Editing a minibinder against a putative ASCH domain protein

The starting design is a helical minibinder of 87 residues that rests two of its helices on the target, a putative ASCH domain-containing protein from a viral metagenome. Every structure and every effect on binding described here comes from a prediction model, and none from a laboratory measurement.

Target: MPTIDWTDFRALTVRQPWASAIVSGSKRVENRTWPCPFRQPRWIAIHAGRAEPPGDEIPDDLCWPGLDERSLPLGAMVGLALVKGSLPIDADDRRLASPWASGPHCWLIRRVIDLAEPVPCRGALSLWRVPAPVVRRIKAQVIG

Starting design: DRDLEEEARRILELYRTNPTEARRQIRELLRTYVNDREVLRELQRFIERYLEILNADDDDDDDDEEDRLFNLRVFMRHILRYIRRHL

Computed backbone of the complex, before any changes:
């Protein structure tokens, strides 16, 4: 399995609650209007955007006893995901039987690491390069 | 308590084939015992022991099973963080 490339470390901004559903829940498909550019599996950071969650249902796998769902991190790195490319929603692949798959491009997530402490930072569009100070804060939690 | 350990083990093994359901079941187990520190300590010790066994018994493979085991370890650490907050 590929190791984390801290020298060219990228992030993807995801709206809550779906950012937490990836790193702390069971969401293993991320839907985008553009295909994943990776030819080999690659670790990226999952950044929770600043937009508030929609006013509807919180995913069931985030409803833990003693957790306040209203306190999901916003504007912060929440974890890492190992991404192995993407498939169009109409592909004949059992991974797209997921309730999380809606397309048009389903990014496939193989492994996740949640951060014990979210790392506040601004987001950006697409797959953006994580600034060095933020990389250091993430790395400290992951490597130990 | 052997019945508690068997229930926890069953749920953790379920995670390998049905993560969503396993998360639901462990949530219910933790809710049942949220105010019982003795039970929470017992769960903590079981999960810590299970993690050590999983980390020691590393039979590497580049397929989906390796990914599920990786994610299971993360899930177990997540459970431990929850338990420790309530002790």
């Amino acid at each position: 399995m590929p190791t984390i490339d801290w020298t060219d470390f990228r992030a993807l901004t995801v709206r809550q609650p779906w950012a937490s559903a990836i790193v702390s829940g069971s969401k293993r498909v991320e839907n985008r209007t553009w295909p994943c550019p990776f030819r080999q599996p690659r670790w990226i950071a999952i950044h929770a955007g600043r937009a508030e969650p929609p006013g509807d249902e919180i995913p069931d796998d985030l409803c833990w006893p003693g957790l306040d769902e209203r306190s999901l991190p916003l504007g912060a790195m929440v974890g890492l995901a190992l991404v192995k490319g993407s498939l169009p929603i109409d592909a004949d692949d059992r991974r797209l039987a997921s309730p999380w798959a809606s397309g048009p491009h389903c990014w496939l997530i193989r492994r996740v690491i949640d951060l014990a402490e979210p790392v506040p930072c601004r987001g950006a569009l697409s797959l953006w390069r994580v600034p060095a100070p933020v990389v250091r804060r993430i790395k400290a939690q992951v490597i130990g | 308590d052997r019945d508690l350990e068997e229930e926890a083990r069953r749920i953790l093994e379920l995670y390998r084939t049905n993560p969503t359901e396993a998360r639901r079941q462990i949530r219910e187990l933790l809710r049942t015992y949220v105010n019982d520190r003795e039970v929470l300590r017992e769960l903590q010790r079981f999960i810590e022991r299970y993690l050590e066994i999983l980390n020691a018994d590393d039979d590497d493979d580049d397929d989906d099973e390796e990914d599920r085991l990786f994610n299971l370890r993360v899930f177990m650490r997540h459970i431990l963080r929850y338990i420790r907050r309530h002790l």

The binder's second helix lies along the target loop running from Asp60 to Pro65. Its fourth helix follows the target strand from Arg110 to Asp114 and reaches the same loop at Trp64 and Pro65. Each round edits the running best, which at first is this design.

1. What happens with Phe70His, in the binder's fourth helix? The variant is predicted to bind more weakly. The phenylalanine sits against the target's Trp43, Arg111 and Ile113, and with histidine the model cannot place the binder reliably. A smaller, more polar ring probably suits this largely nonpolar patch less well.

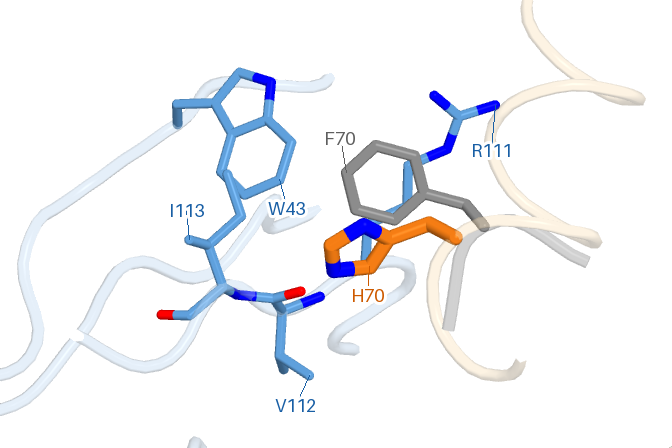
Phe70His, laid onto the earlier pose near target Trp43, Arg111 and Ile113, with the old side chain gray, the new one orange and target residues blue. The close-ups each come from a single predicted structure, whose polar contacts are dashed; a bond that most other predictions lack is treated as absent in the text.

2. How does Arg27Glu, a charge reversal in the second helix, fare? Predicted binding is weaker. The arginine forms a salt bridge with target Asp60, hydrogen-bonds to the backbone of Asp60 and Cys63, and lies against Cys63, Trp64 and Pro65. The glutamate variant has no dependable pose, plausibly because an acidic loop repels another negative charge.

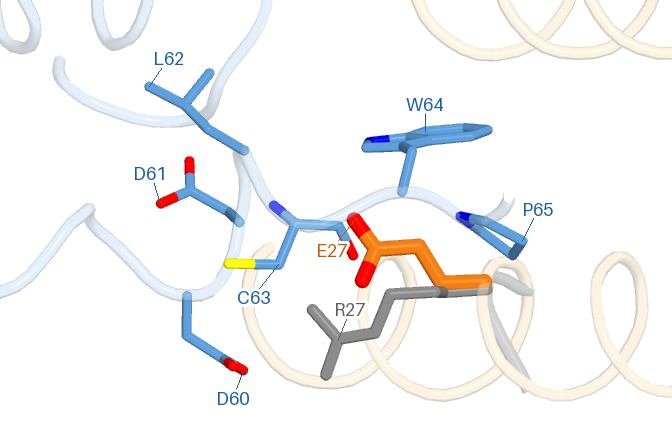
Arg27Glu, laid onto the earlier pose beside target residues Asp60 to Pro65.

3. What about Arg23Asn, one turn earlier in that helix? This design is predicted to bind more tightly and becomes the running best. The arginine hydrogen-bonds to the backbone of target Ser24 and touches Gly25 and Asp61, whereas the asparagine rests on Trp64. Nearby, binder Arg27 loses two backbone hydrogen bonds but gains a salt bridge with target Asp68, and binder Ile26 meets Pro65. The shorter side chain may let the helix settle more comfortably against the loop.

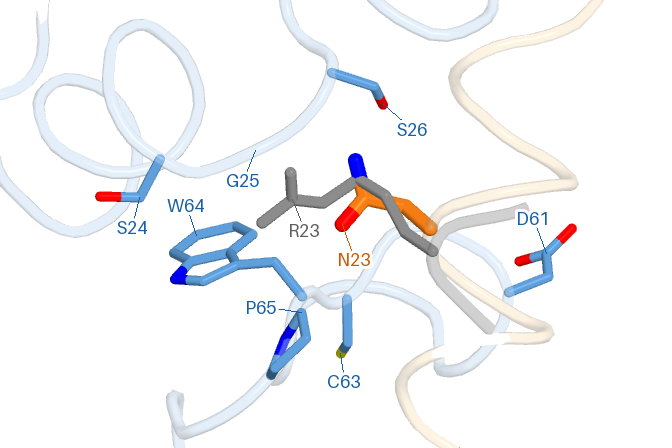
Arg23Asn with target Ser24, Gly25, Asp61 and Trp64.

4. What does Arg81Leu do, late in the fourth helix? The model expects weaker binding. The arginine pairs with target Asp114, while leucine keeps no consistent contact. Binder His78 now leans on Asp114, but that apparently cannot replace the salt bridge.

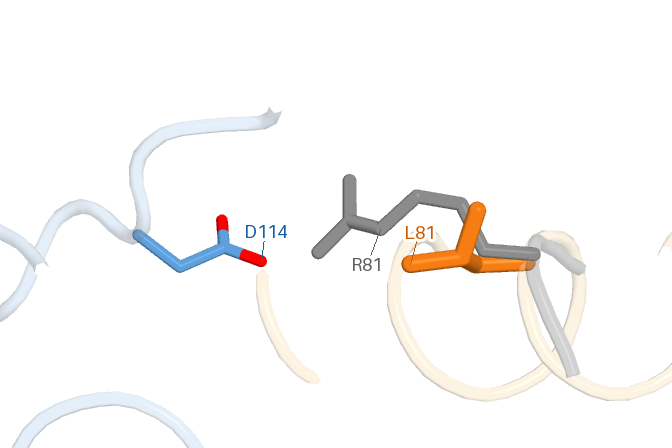
Arg81Leu beside target Asp114.

5. And Val74Asn, in the middle of that helix? Predicted binding is tighter, and the edit joins Arg23Asn in the running best. Valine only grazes target Val112 and Asp114. Asparagine hydrogen-bonds to the backbone of Val23 and Asp114 while fitting against Val112 and Ile113. The pose shifts too, moving binder Asn23 from target Trp64 to Asp61. The likely lesson is that available backbone groups reward a polar partner, even among nonpolar side chains.

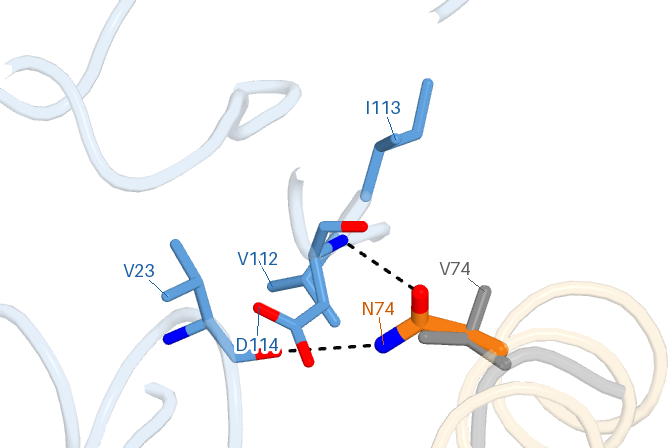
Val74Asn among target Val23, Val112, Ile113 and Asp114.

6. What comes of making Glu66Asp and Ile79Pro together, both in the fourth helix? The pair is predicted to bind far more weakly. The glutamate's salt bridge with target Arg111 dwindles to a glancing contact with aspartate. Proline still touches target Trp64, as isoleucine does, but binder Leu30 and Phe75 lose their hold on it. Proline may distort the helix, though the two effects cannot be separated.

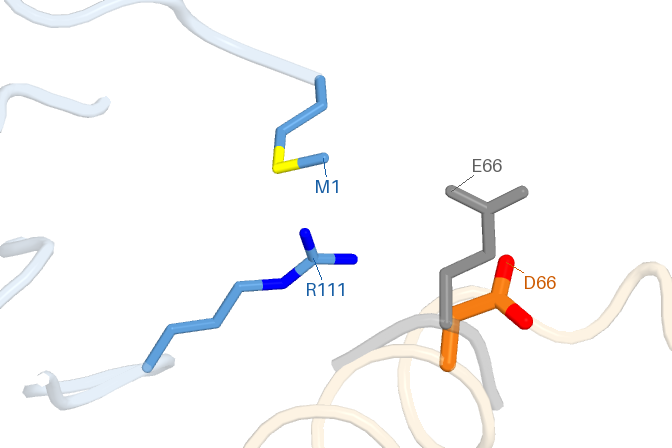
Glu66Asp near target Met1 and Arg111.

7. How does the same helix respond to Asp67Tyr with Asn74Ser? Computed binding is much weaker, and no trustworthy pose emerges. Tyrosine cannot reproduce the aspartate's salt bridges with target Arg110 and Arg111, and serine may be too short to bridge the backbone of Val23 and Asp114 as asparagine does. Either edit, or both, could be responsible.

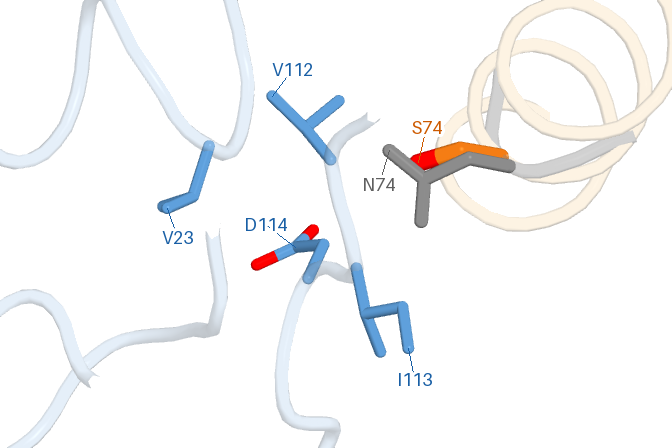
Asn74Ser, laid onto the earlier pose near target Val23, Val112, Ile113 and Asp114.

8. What if the only edit is Asn74Leu? The variant is predicted to bind far more weakly. Leucine lies against target Val112, Ile113 and Asp114, but both backbone hydrogen bonds disappear and the pose moves. Since leucine is close to asparagine in size, this suggests that the amide's hydrogen bonds matter more than filling the space.

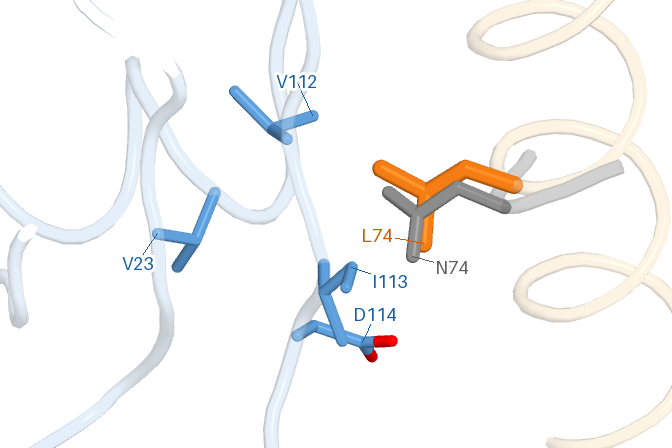
Asn74Leu with target Val23, Val112, Ile113 and Asp114.

9. Where does Ile79Trp, in the fourth helix, lead? It leads to weaker predicted binding. Isoleucine rests on target Trp64, yet the larger tryptophan finds no lasting contact. Binder Leu30 also leaves Trp64, and binder Arg31 trades target Pro65 for Asp68. The bulky ring probably disturbs how the two helices meet this loop.

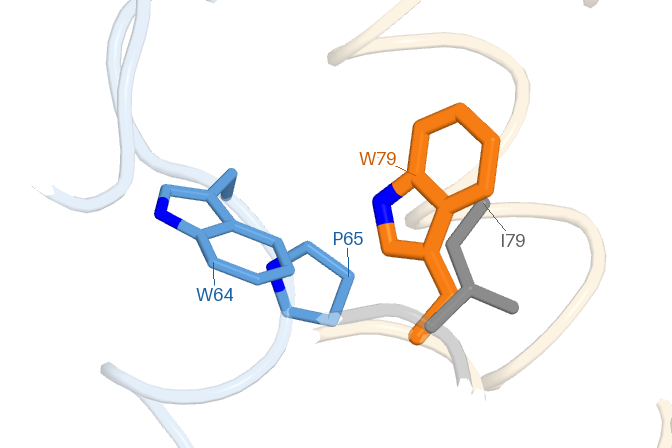
Ile79Trp near target Trp64 and Pro65.

10. What is the effect of Phe70Val, in the fourth helix? Predicted binding becomes far weaker. The phenyl ring's contacts with target Trp43, Arg111 and Ile113 give way to a complex the model cannot settle on. Valine is nonpolar, but presumably too small to cover the patch.

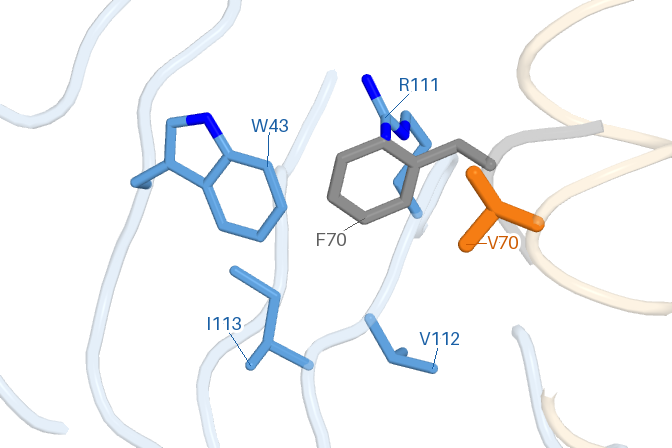
Phe70Val, laid onto the earlier pose near target Trp43, Arg111 and Ile113.

11. What follows from Tyr82Phe, near the end of that helix? Predicted binding is about the same, so the running best stays. Phenylalanine keeps the contacts with target Trp64 and Pro65, but loses the one with Leu67 and the hydrogen bond to Pro65's backbone. Elsewhere, binder Glu66 loses its salt bridge with target Arg111. Neither polar link seems to contribute much here.

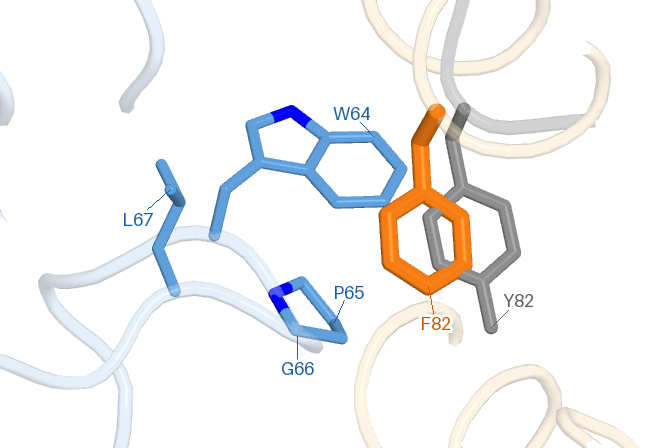
Tyr82Phe beside target Trp64, Pro65, Gly66 and Leu67.

12. How about Asn71Ala, also in the fourth helix? This variant is expected to bind much more weakly. The asparagine hydrogen-bonds to the backbone of target Arg110 and Val112, which alanine's side chain cannot do, and the pose becomes uncertain. Those bonds probably hold the helix in register along the strand.

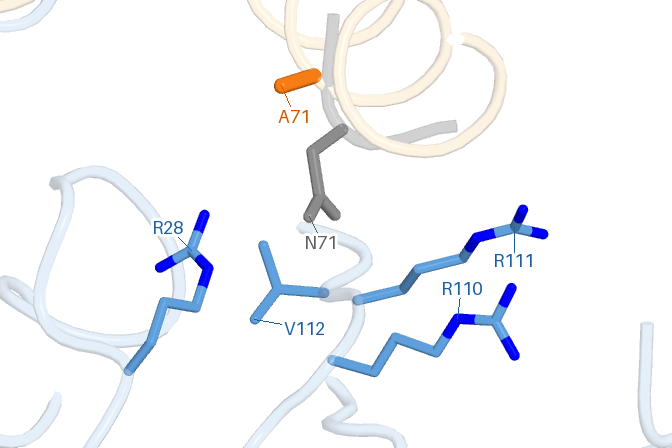
Asn71Ala near target Arg110, Arg111 and Val112.

13. What does Asp63Arg do in the loop before the fourth helix? It leaves predicted binding essentially unchanged and is not kept. Aspartate only brushes target Arg110, and arginine only brushes Arg110 and Met1. Charge seems to matter little at such a peripheral position.

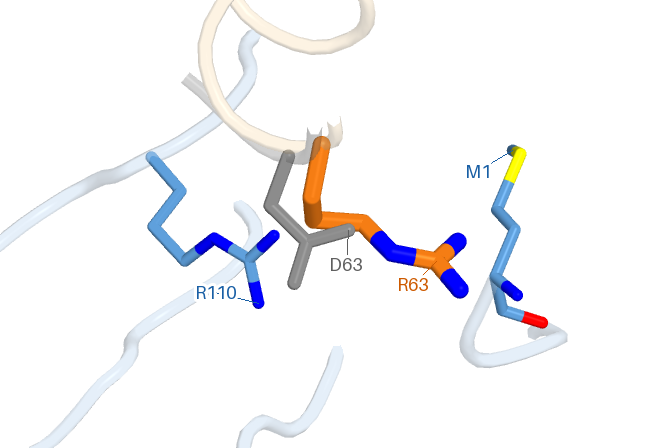
Asp63Arg near target Met1 and Arg110.

14. What happens when Glu66Tyr accompanies Phe70Ser in the fourth helix? Together they are predicted to bind far more weakly, with no reliable placement. The edits remove both the acid that pairs with target Arg111 and the ring that covers Trp43, Arg111 and Ile113. Earlier rounds make the lost ring a reasonable suspect, but this pair does not isolate it.

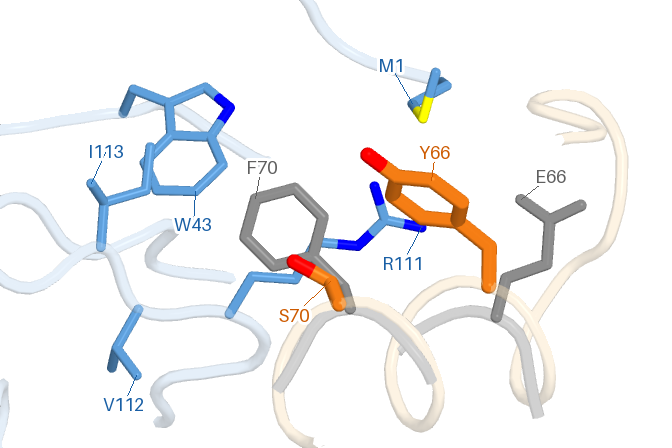
Phe70Ser and Glu66Tyr, laid onto the earlier pose near target Met1, Trp43, Arg111 and Ile113.

15. And Phe70Met on its own? Binding is predicted to be much weaker. Methionine is long and nonpolar, yet the model finds no convincing arrangement to replace the ring's fit on target Trp43, Arg111 and Ile113. A flat, rigid shape appears to count as well as hydrophobicity.

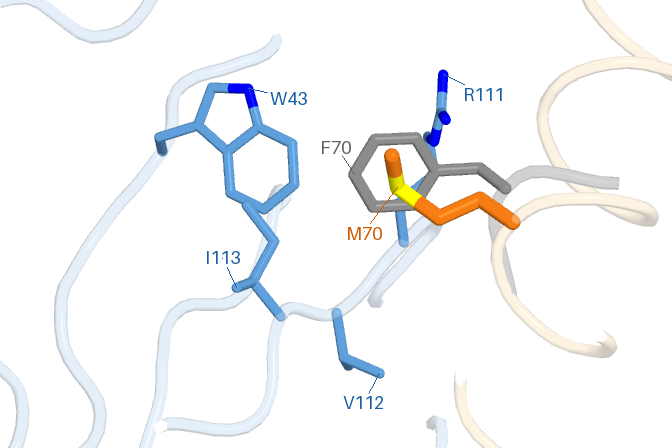
Phe70Met with target Trp43, Arg111 and Ile113.

16. What is the result of Arg31Ile, in the second helix? Predicted binding hardly moves, and the running best stands. Arginine touches target Pro65, while isoleucine makes no regular contact, so that touch is probably dispensable.

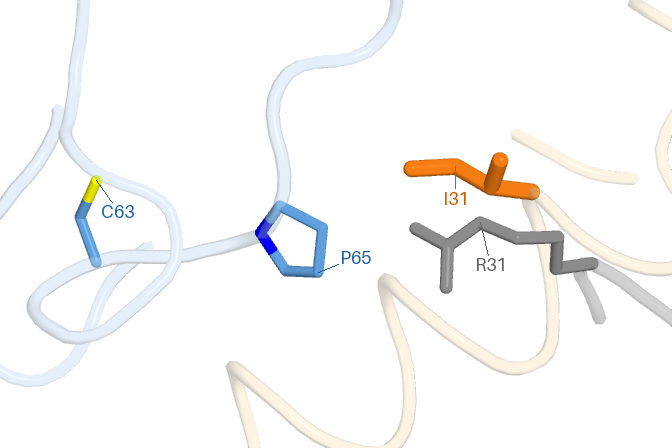
Arg31Ile near target Cys63 and Pro65.

17. How does Phe70Arg fare in the fourth helix? The model predicts far weaker binding and offers no firm pose. The edit removes the ring from target Trp43 and Ile113 and would put a positive charge next to Arg111. Both changes are likely to be unfavorable.

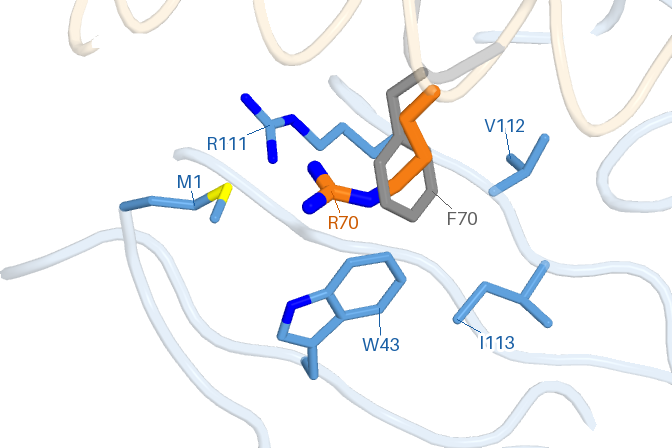
Phe70Arg, laid onto the earlier pose near target Trp43, Arg111 and Ile113.

18. What about Arg27His, in the second helix? The design is predicted to bind more tightly and takes over as the running best. By now the arginine hydrogen-bonds to the backbone of target Asp60 and touches Asp60 and Trp64. Histidine instead rests on Cys63 and hydrogen-bonds to the backbone of Trp64. The pose shifts, bringing binder Asn23 onto target Cys63 and Trp64, and binder Ile26 onto Pro65. A compact polar ring may fit this loop better, without the negative charge that glutamate brings.

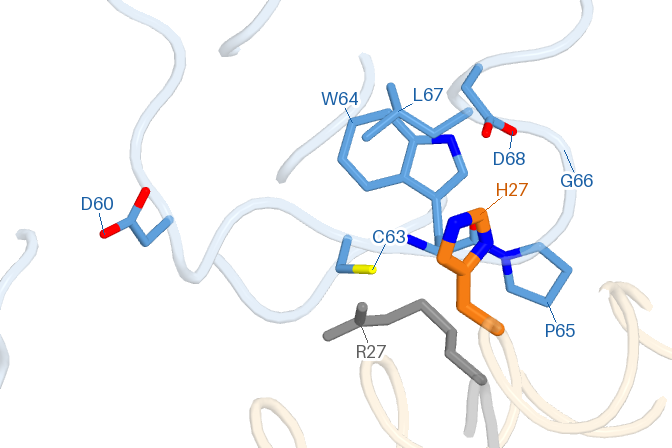
Arg27His with target Asp60, Cys63, Trp64 and Asp68.

19. What do Glu66Asn and His78Val do together in the fourth helix? They give tighter predicted binding, and both are carried forward. Binder position 66 only skims target Arg111, before and after. Histidine touches target Pro65 and hydrogen-bonds to its backbone and to Asp114, whereas valine simply rests against both residues. Binder His27 also loses its bond to the backbone of Trp64. These contacts do not explain the gain, and neither edit can be credited alone.

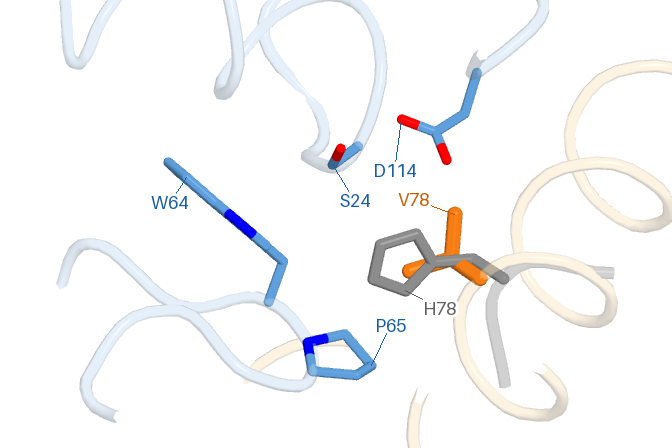
His78Val near target Trp64, Pro65 and Asp114.

The best design overall comes from round 19 and carries Arg23Asn, Arg27His, Glu66Asn, Val74Asn and His78Val. It is predicted to bind far more tightly than the starting design, and the model is confident of its interface.

Final design: DRDLEEEARRILELYRTNPTEANRQIHELLRTYVNDREVLRELQRFIERYLEILNADDDDDDDDENDRLFNLRNFMRVILRYIRRHL

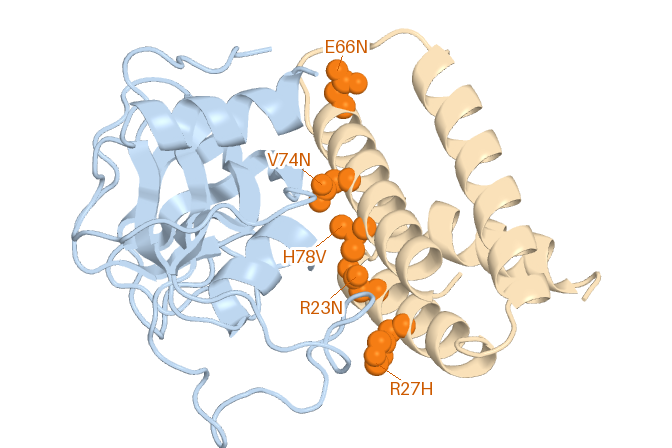
The whole final complex, with the target pale blue, the binder pale orange and side chains that differ from the start as orange spheres.

What does this target want from a binder? Along the strand from Arg110 to Asp114, the predictions favor phenylalanine at binder position 70, covering target Trp43, Arg111 and Ile113. They favor asparagines at 71 and 74 to hydrogen-bond with the target backbone, and arginine at 81 to pair with Asp114. Binder Asp67 retains its salt bridges with Arg110 and Arg111, although it is never edited alone.

At the target loop around Trp64 and Pro65, the predictions favor compact polar side chains, asparagine at binder position 23 and histidine at 27, with isoleucine retained at 79. Valine at 78 and asparagine at 66 are supported only as a pair, while positions 31, 63 and 82 tolerate the edits tried. The predictions argue against replacing the ring at 70, putting nonpolar side chains at 71, 74 or 81, placing an acid at 27, and introducing tryptophan, or probably proline, at 79.